# Mutating an antibody Fv against a heavy-metal-associated domain protein

The target is a heavy-metal-associated domain-containing protein from Fodinibius, or one domain of it.

Target sequence: MQQSMKEKNIISENLKVLVFSSDINTRIKANRTKKELMALDGVYRADVDLDDPDKVLRIECHPQYEAALIEEKMTKLGFRSDRLI

Starting Fv, with heavy (H:) and light (L:) chains each numbered sequentially: VH: QVQLQQSGPGLVKPSQTLSLTCGISGDSISNYFSYWNWLRQSPSRGLEWLGRTYKLSSGGNDYAVSMKSRITINPDTSRNQFSLQLNSVTPEDTAVYYCARVGAIGGILTFNAFDVWGRGTLVTVSS VL: QSVLTQPPSASGTPGQRVTISCSGSSSNIGRSPVNWYQQVPGKPPKLLIYYNNKRPSGVSDRFSGSKSGTSASLAISGLQSEDEADYYCEALEVVPKSLVFGGGTKLTVL

Here is the predicted structure of the unmutated complex.
Amino acid sequence: MQQSMKEKNIISENLKVLVFSSDINTRIKANRTKKELMALDGVYRADVDLDDPDKVLRIECHPQYEAALIEEKMTKLGFRSDRLI
Amino acid sequence: QVQLQQSGPGLVKPSQTLSLTCGISGDSISNYFSYWNWLRQSPSRGLEWLGRTYKLSSGGNDYAVSMKSRITINPDTSRNQFSLQLNSVTPEDTAVYYCARVGAIGGILTFNAFDVWGRGTLVTVSS
Amino acid sequence: QSVLTQPPSASGTPGQRVTISCSGSSSNIGRSPVNWYQQVPGKPPKLLIYYNNKRPSGVSDRFSGSKSGTSASLAISGLQSEDEADYYCEALEVVPKSLVFGGGTKLTVL
């Protein structure tokens, strides 16, 4: 936890940006999802756009990070997600 | 074509706040894959990156360590623009200020490459 | 002193090949890609090379880049009078985390 918080320095080298639609529709769910996803090694930022009709989940992660790992975690948390790109 | 349109005053008094605005055409401030930056250039210090905002950066923008006590960058989605505020300026803040975009290559990767630049705004801080 | 070191000037005659070096360290060029910018006097910088050796659309193949260890190089072949400009390298610095530029190289076409 402490290492991942400090290593999430906001200027990363090459970043991968992953974008998903989701059914995360409350601030409480969004905050919990952010916490759970940022605990994954290689995920630097995670945010949900509650104002977007698709409840877009935006991830900054390591360039080699696989989108399927995000989708698997979302399923375990009880949320739907589909990659938009 | 993505273009950046800068505006703001070119003369600011010491101890006051420098304020500049960058309008965006051909792209959106809400583009999940773009980063919106401010930089400056002076003869004594060359090119300096100051900071950036991006979609969903509400947990904190990225600011240069040397600037973060004085700088604020604010997006304005309704006007498709973003602003720079630099507090407590001194003559050492005299520079040409640029806004610039970092776009993602292939839609998913960034190389921290500034691929679109504004024309620049000379800001003189003079007592 | 800029974190990335470039020669302050370079020169060549039309048709020649000129190289511009950019020296860094293990905390920047040694672990991060290098980007290059051309700046004509009175204009903003323009992206010339990204990710060490890739050219954006619209940039002539006379421009090429390379990186080895903690150093990078920009090469300009078939030098032309319009290549007279300032050239800057740029990379991510990890201590402290920042985007850093070289001091610039003024290229003169003789």
């Amino acid at each position: 936890m402490q290492q991942s918080m400090k290593e999430k320095n906001i200027i990363s080298e090459n970043l991968k940006v992953l974008v998903f639609s989701s059914d995360i529709n409350t601030r409480i769910k969004a905050n919990r999802t952010k916490k759970e996803l940022m605990a994954l090694d290689g995920v630097y930022r995670a945010d949900v756009d509650l104002d977007d009709p698709d409840k877009v989940l935006r991830i900054e992660c390591h360039p080699q990070y696989e989108a399927a790992l995000i989708e698997e975690k979302m399923t375990k948390l009880g949320f739907r997600s589909d990659r938009l790109i | 074509q993505v273009q950046l349109q800068q505006s703001g005053p070119g003369l600011v008094k010491p101890s006051q706040t420098l304020s500049l605005t960058c309008g965006i055409s051909g792209d959106s401030i809400s583009n999940y894959f773009s980063y919106w930056n401010w930089l400056r250039q002076s003869p004594s210090r060359g090119l300096e990156w100051l900071g950036r905002t991006y979609k969903l950066s509400s947990g904190g923008n990225d600011y240069a360590v040397s600037m973060k006590s004085r700088i604020t960058i604010n997006p304005d989605t309704s006007r498709n623009q973003f602003s720079l505020q630099l507090n407590s300026v001194t003559p050492e803040d005299t520079a040409v200020y640029y806004c610039a975009r970092v776009g993602a290559i292939g839609g998913i990767l960034t190389f921290n490459a500034f691929d679109v630049w504004g024309r620049g705004t000379l800001v003189t801080v003079s007592s | 002193q800029s974190v990335l070191t470039q020669p302050p000037s370079a020169s060549g005659t039309p048709g020649q090949r000129v190289t511009i070096s950019c020296s860094g360290s293990s905390s920047n060029i040694g672990r991060s890609p290098v980007n290059w910018y051309q700046q004509v006097p009175g204009k903003p910088p323009k992206l010339l090379i990204y990710y060490n050796n890739k050219r954006p659309s619209g940039v002539s193949d006379r421009f090429s880049g390379s990186k080895s260890g903690t150093s990078a190089s920009l090469a300009i072949s078939g030098l032309q009078s319009e290549d007279e400009a300032d050239y800057y390298c740029e990379a991510l610095e990890v201590v402290p985390k920042s985007l850093v530029f070289g001091g610039g190289t003024k290229l003169t076409v003789l």

Every structure and binding effect described here is a computer prediction, not a measurement.

1. The first candidate carries H:Tyr32Phe in CDR-H1, and computed binding drops sharply. The original tyrosine lies against target Val19, Val56 and Arg58, hydrogen-bonds to Asp49 and Asp52, and makes a backbone hydrogen bond to Arg58. With phenylalanine, no reliable complex is predicted. Only the hydroxyl is removed, so its bonds to the aspartates probably help anchor the binder. The starting Fv remains the working design.

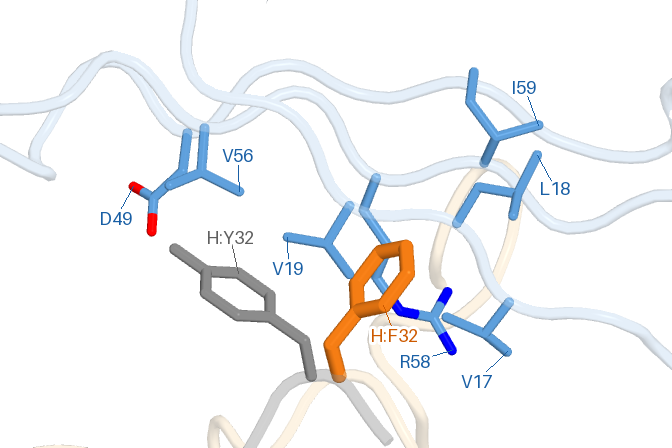
H:Tyr32Phe overlaid on the earlier pose, with the old side chain gray, the new one orange, and target residues including Val19, Asp49 and Arg58 blue. Each close-up shows one of several predicted models, with close polar atoms joined by dashes; a bond that most other predictions lack is treated as absent in the text.

2. L:Lys97Pro, in CDR-L3, is strongly favored by the calculation. Lysine only grazes target Asn9 and Ser12, whereas proline rests against Ile11 and Ser12. Elsewhere, L:Val94 gains contact with Ser12, H:Tyr35 with Val17 and H:Ile108 with Ile85, while H:Tyr54 leaves Arg58. The rigid ring may hold CDR-L3 in a shape that suits this target loop. This candidate becomes the working design.

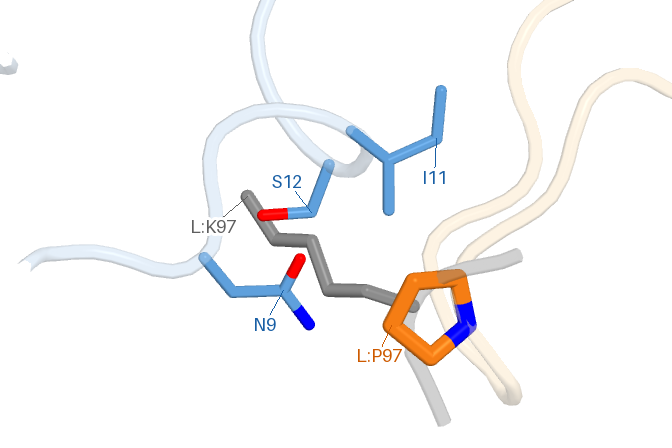
L:Lys97Pro beside target Asn9, Ile11 and Ser12.

3. With H:Leu56Phe in CDR-H2, computed binding falls steeply. Both side chains cover target Asp47, Val48, Asp49 and Arg58, but the newly gained contacts of H:Tyr35, H:Ile108 and L:Val94 disappear. The local contacts do not explain the loss; perhaps the larger ring disturbs how the binder sits.

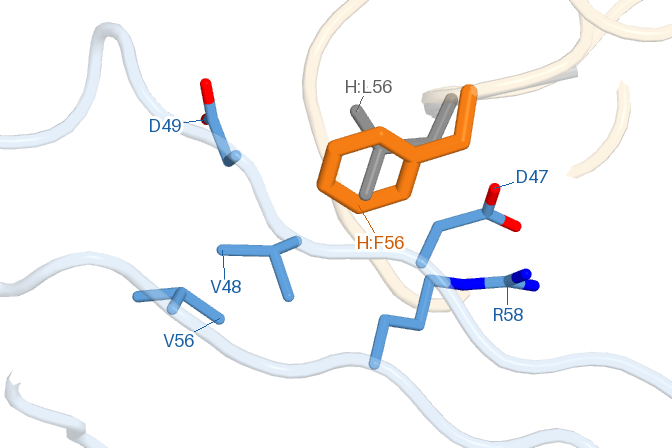
H:Leu56Phe with target Asp47, Val48, Asp49 and Arg58.

4. The calculation strongly disfavors H:Tyr32His/H:Ile108Ala, in CDR-H1 and CDR-H3. No dependable binding mode emerges. Histidine may fall short of the aspartates that tyrosine reaches, and alanine lacks the bulk that isoleucine sets against target Lys16 and Ile85. Either mutation could be responsible.

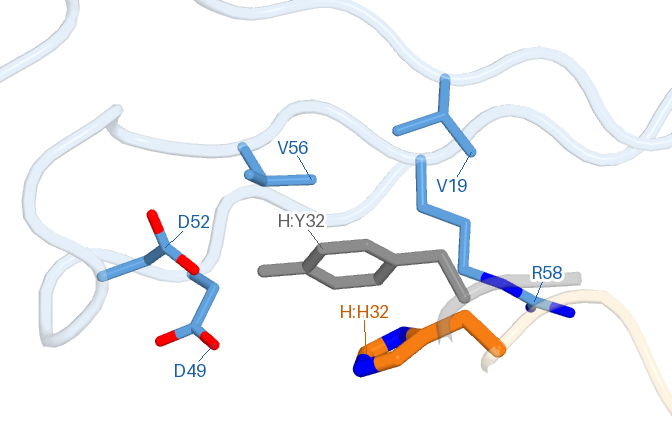
H:Tyr32His among target Val19, Asp49, Asp52 and Arg58.

5. H:Asn112Phe, in CDR-H3, lowers computed binding. Asparagine merely brushes target Glu13 and Asn14, while phenylalanine settles against Leu15 and Val17. The binder shifts, however, and H:Ile108 loses Lys16 and Ile85. The new hydrophobic contact apparently fails to repay the rearrangement.

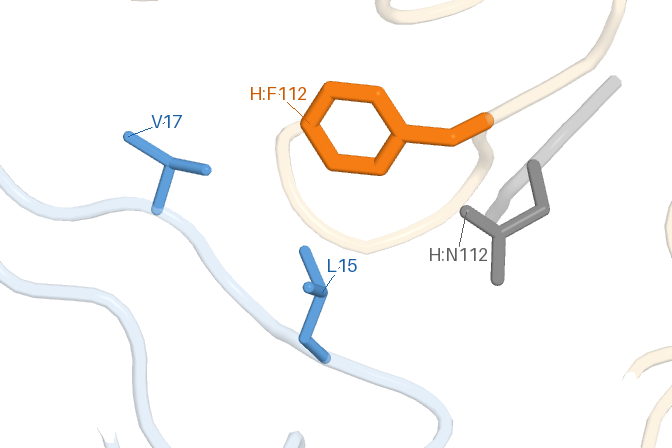
H:Asn112Phe near target Leu15 and Val17, with the old binder overlaid on the new pose.

6. Computed binding goes down with L:Ser98Trp in CDR-L3. Despite its size, tryptophan makes only glancing contact with target Ile11, as serine does. Meanwhile L:Pro97 loses Ile11 and H:Tyr35 loses Val17, suggesting that the bulk disturbs existing packing and adds none.

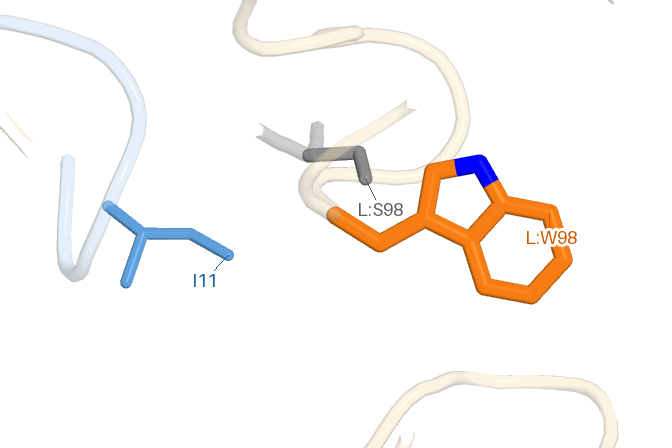
L:Ser98Trp next to target Ile11.

7. H:Asn112Ser/L:Pro97Ile, which alters both CDR3 loops, is heavily disfavored by the calculation. The serine has no lasting target contact, and the isoleucine only skims target Ile10 and Ile11. The binder moves, separating framework H:Trp49 from Ile11. Loss of proline's backbone constraint is a plausible cause, though this pair does not isolate it.

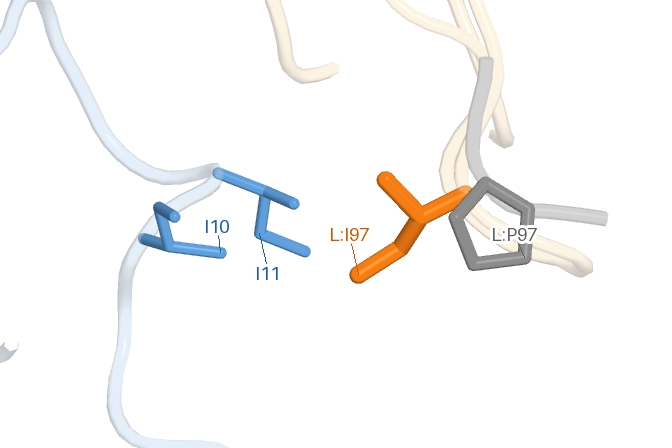
L:Pro97Ile by target Ile10 and Ile11, with the old binder overlaid on the new pose.

8. H:Tyr54Lys, in CDR-H2, brings a large fall in computed binding. Tyrosine both lies against target Arg45 and hydrogen-bonds to it; lysine does neither and scarcely reaches Glu60. The complex rearranges, and H:Tyr35 loses its hydrogen bond to Arg58. A flexible cation is probably a poor substitute for a flat ring beside arginine.

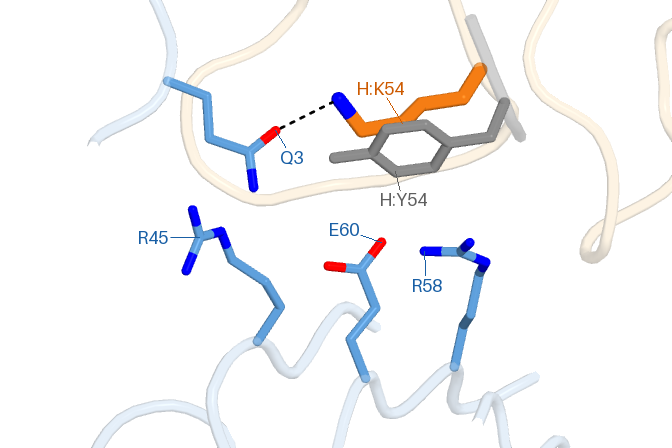
H:Tyr54Lys with target Arg45, Arg58 and Glu60.

9. For H:Tyr32Arg/H:Gly60Ser, in CDR-H1 and CDR-H2, computed binding is far lower. The binder cannot be placed with confidence. Arginine might seem suited to target Asp49 and Asp52, but it lacks the aromatic ring and would bring positive charge near Arg58. H:Gly60 has only marginal contact with Arg45, although its replacement may also contribute.

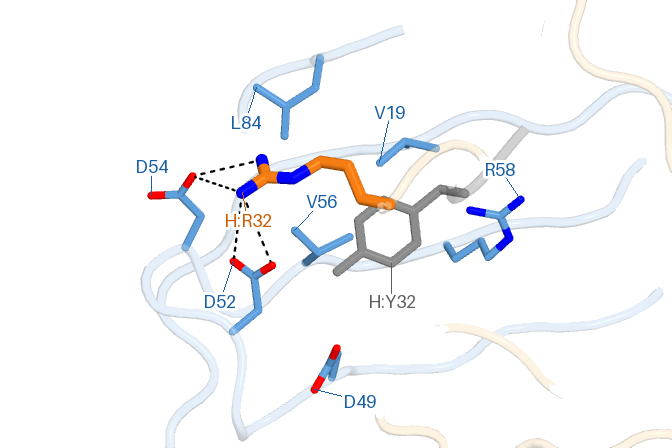
H:Tyr32Arg amid target Val19, Asp49, Asp52 and Arg58.

10. H:Lys55Gln/L:Val94His, in CDR-H2 and CDR-L3, is strongly disfavored by the calculation. Glutamine reduces a salt bridge with target Asp49 to a hydrogen bond, and histidine trades valine's packing against Ser12 for a faint contact with Glu13. H:Leu56 also loses Asp49 and Arg58. New contacts from H:Ser57 to Val48 and Asp49 evidently do not compensate.

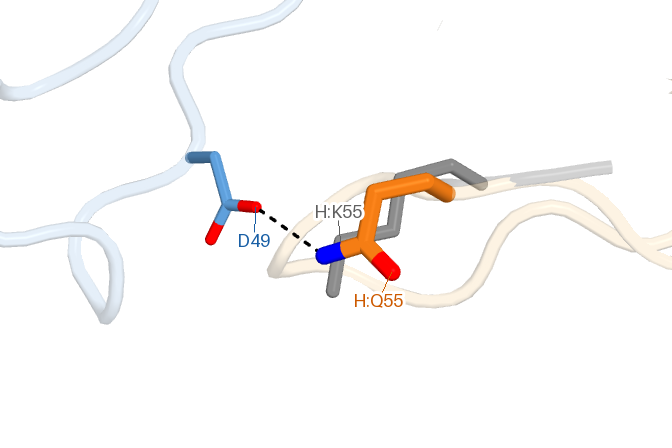
H:Lys55Gln facing target Asp49.

11. Computed binding plunges with H:Phe33Asp/L:Val94Leu, in CDR-H1 and CDR-L3, and no trustworthy complex is found. Phenylalanine covers a nonpolar patch formed by target Val17, Val19 and Ile85, where a carboxylate would be costly to bury. That is the likelier cause, but an effect of leucine near Ser12 cannot be excluded.

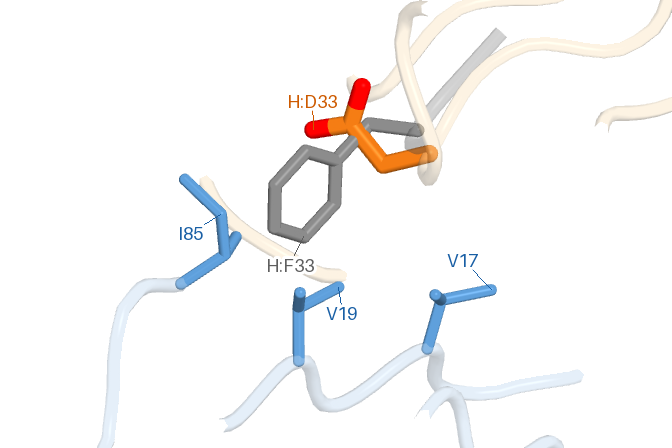
H:Phe33Asp with target Val17, Val19 and Ile85.

12. H:Tyr32Phe is now made in the working design containing L:Pro97, and computed binding goes down sharply. As in the first candidate, the model finds no convincing arrangement. The improved light chain seemingly cannot make up for the hydroxyl's bonds to target Asp49 and Asp52.

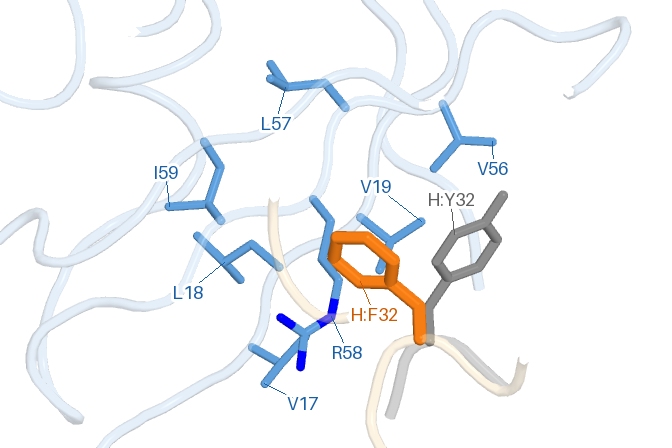
H:Tyr32Phe overlaid on the earlier pose, near target Val19, Val56 and Arg58.

13. The CDR-L3 pair L:Pro97Ser/L:Leu99Pro greatly reduces computed binding. Both original residues rest on target Ile11; afterward, serine hardly meets it and the new proline has no stable partner. The binder shifts and H:Trp49 also loses Ile11. Proline's benefit appears specific to its place in the loop.

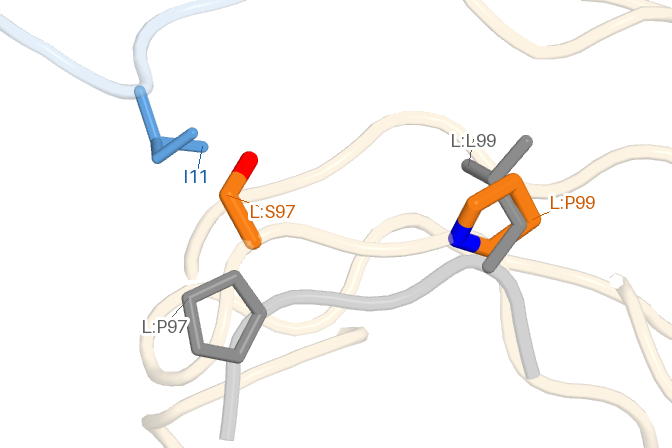
L:Pro97Ser/L:Leu99Pro around target Ile11, with the old binder overlaid on the new pose.

14. The calculation disfavors H:Tyr54Asn in CDR-H2. Asparagine gives up both interactions with target Arg45 and only brushes Arg58. In the shifted complex, H:Tyr35 hydrogen-bonds to Arg45 instead of Arg58. Together with the lysine result, this suggests that a polar group cannot replace the ring.

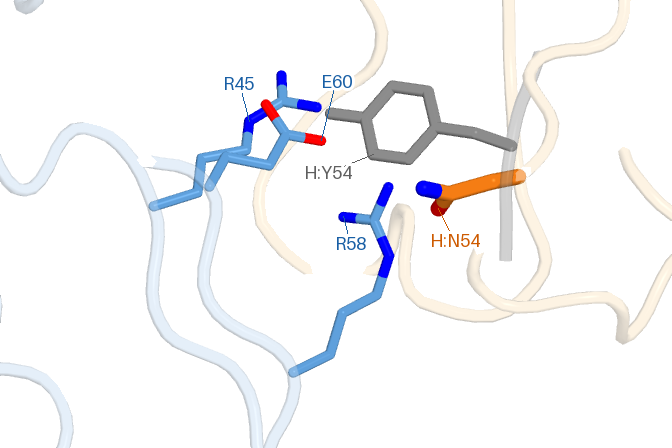
H:Tyr54Asn beside target Arg45, Arg58 and Glu60.

15. With H:Lys55Arg/L:Val94Thr, in CDR-H2 and CDR-L3, computed binding declines. The salt bridge to target Asp49 and the packing against Ser12 both survive, while H:Ile108 loses Ile85 and H:Tyr54 regains Arg58. These small differences do not clearly explain the result or single out either mutation.

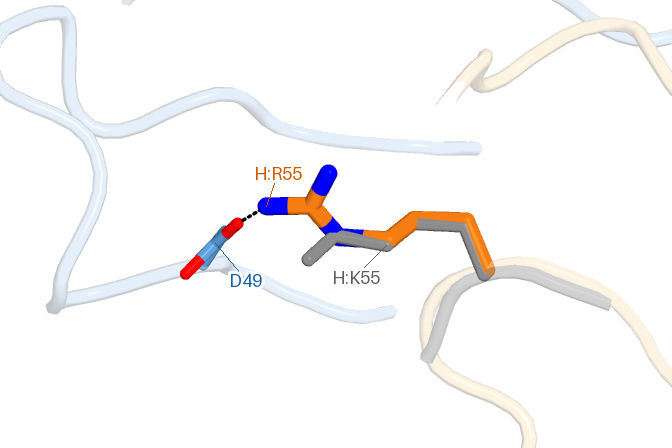
H:Lys55Arg opposite target Asp49.

16. L:Leu99Phe, in CDR-L3, leaves computed binding essentially unchanged. Phenylalanine does not maintain leucine's contact with target Ile11, and H:Phe33 loses Ile85, so both contacts seem dispensable here. The mutation is not carried forward.

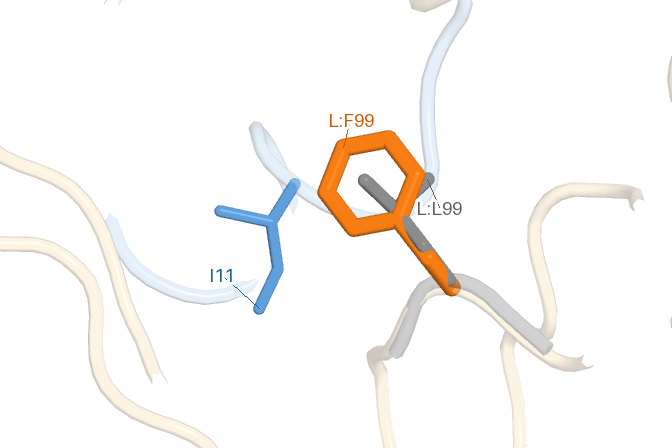
L:Leu99Phe near target Ile11.

17. Computed binding goes up with H:Tyr54Phe/H:Asn112Ser, in CDR-H2 and CDR-H3. Phenylalanine stays against target Arg45 without the hydrogen bond, supporting the idea that the ring matters most, and serine makes no persistent contact. H:Leu109 moves from Lys16 to Val17, while H:Ile108 loses Ile85 and L:Pro97 loses Ile11. Neither mutation is tested alone, so the gain belongs to the pair, and both enter the working design.

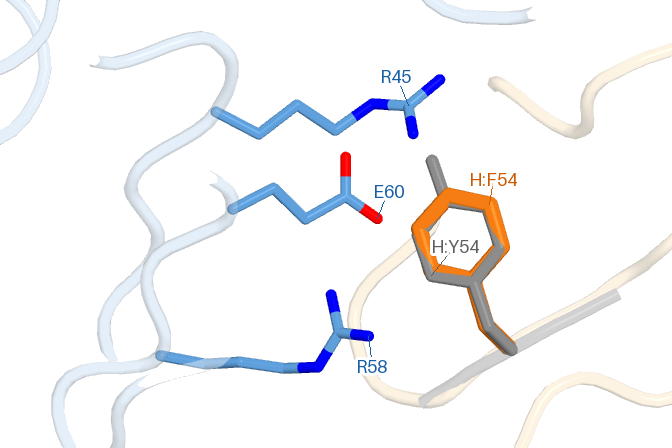
H:Tyr54Phe with target Arg45, Arg58 and Glu60.

18. L:Leu99Tyr, in CDR-L3, is strongly disfavored by the calculation. Leucine now only grazes target Ile11, and tyrosine finds no steady partner. L:Arg31 and L:Ser32 gain hydrogen bonds to the Glu13 backbone, but H:Trp49 and H:Asp62 lose Ile11, and H:Leu109 loses Val17. Because phenylalanine is tolerated in the previous working design, the hydroxyl or the changed surroundings may matter more than size.

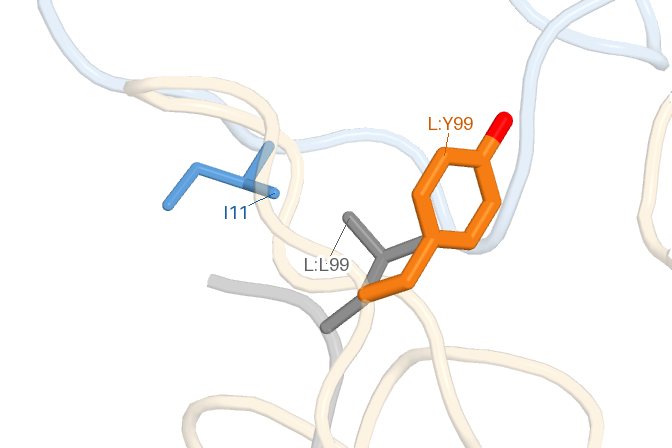
L:Leu99Tyr beside target Ile11.

The best design overall is candidate 17, which carries H:Tyr54Phe/H:Asn112Ser/L:Lys97Pro. Its predicted binding is far better than that of the starting Fv, and its interface is modelled with confidence.

Final sequence: VH: QVQLQQSGPGLVKPSQTLSLTCGISGDSISNYFSYWNWLRQSPSRGLEWLGRTFKLSSGGNDYAVSMKSRITINPDTSRNQFSLQLNSVTPEDTAVYYCARVGAIGGILTFSAFDVWGRGTLVTVSS VL: QSVLTQPPSASGTPGQRVTISCSGSSSNIGRSPVNWYQQVPGKPPKLLIYYNNKRPSGVSDRFSGSKSGTSASLAISGLQSEDEADYYCEALEVVPPSLVFGGGTKLTVL

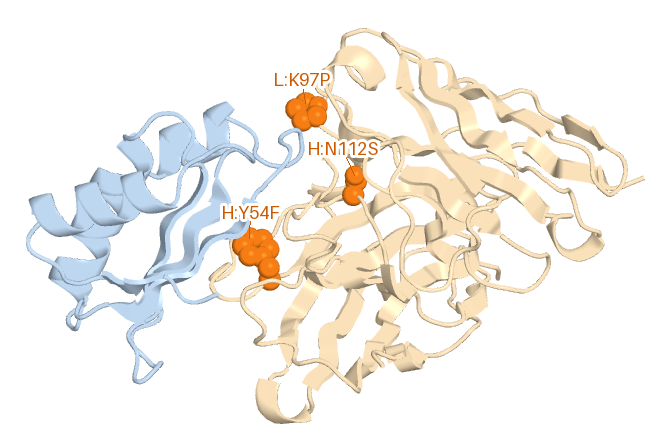
The final complex, with the target pale blue, the binder pale orange, and side chains that differ from the start as orange spheres.

Against this target, the predictions favor aromatic heavy-chain residues laid over the target's strands. H:Tyr32 needs its hydroxyl, apparently for Asp49 and Asp52. H:Phe33 covers nonpolar Val17, Val19 and Ile85, H:Tyr35 hydrogen-bonds to Arg58 and Glu60, and H:Phe54 offers Arg45 a ring that needs no hydroxyl. Around them, H:Leu56 is preferred to phenylalanine, and salt bridges join H:Lys55 to Asp49 and H:Asp62 to Arg45. H:Leu109 and H:Phe111 add nonpolar contact with Val17 and Leu15, though their roles, like those of H:Tyr35 and H:Asp62, are untested by mutation.

Along the target loop from Asn9 to Asn14, the calculation favors the rigid L:Pro97, with L:Val94 against Ser12 and H:Trp49 against Ile11. It disfavors bulky aromatics at H:112 and L:98, tyrosine at L:99, lysine or asparagine at H:54, and every tested candidate that replaces H:Tyr32, H:Phe33, H:Lys55 or L:Pro97.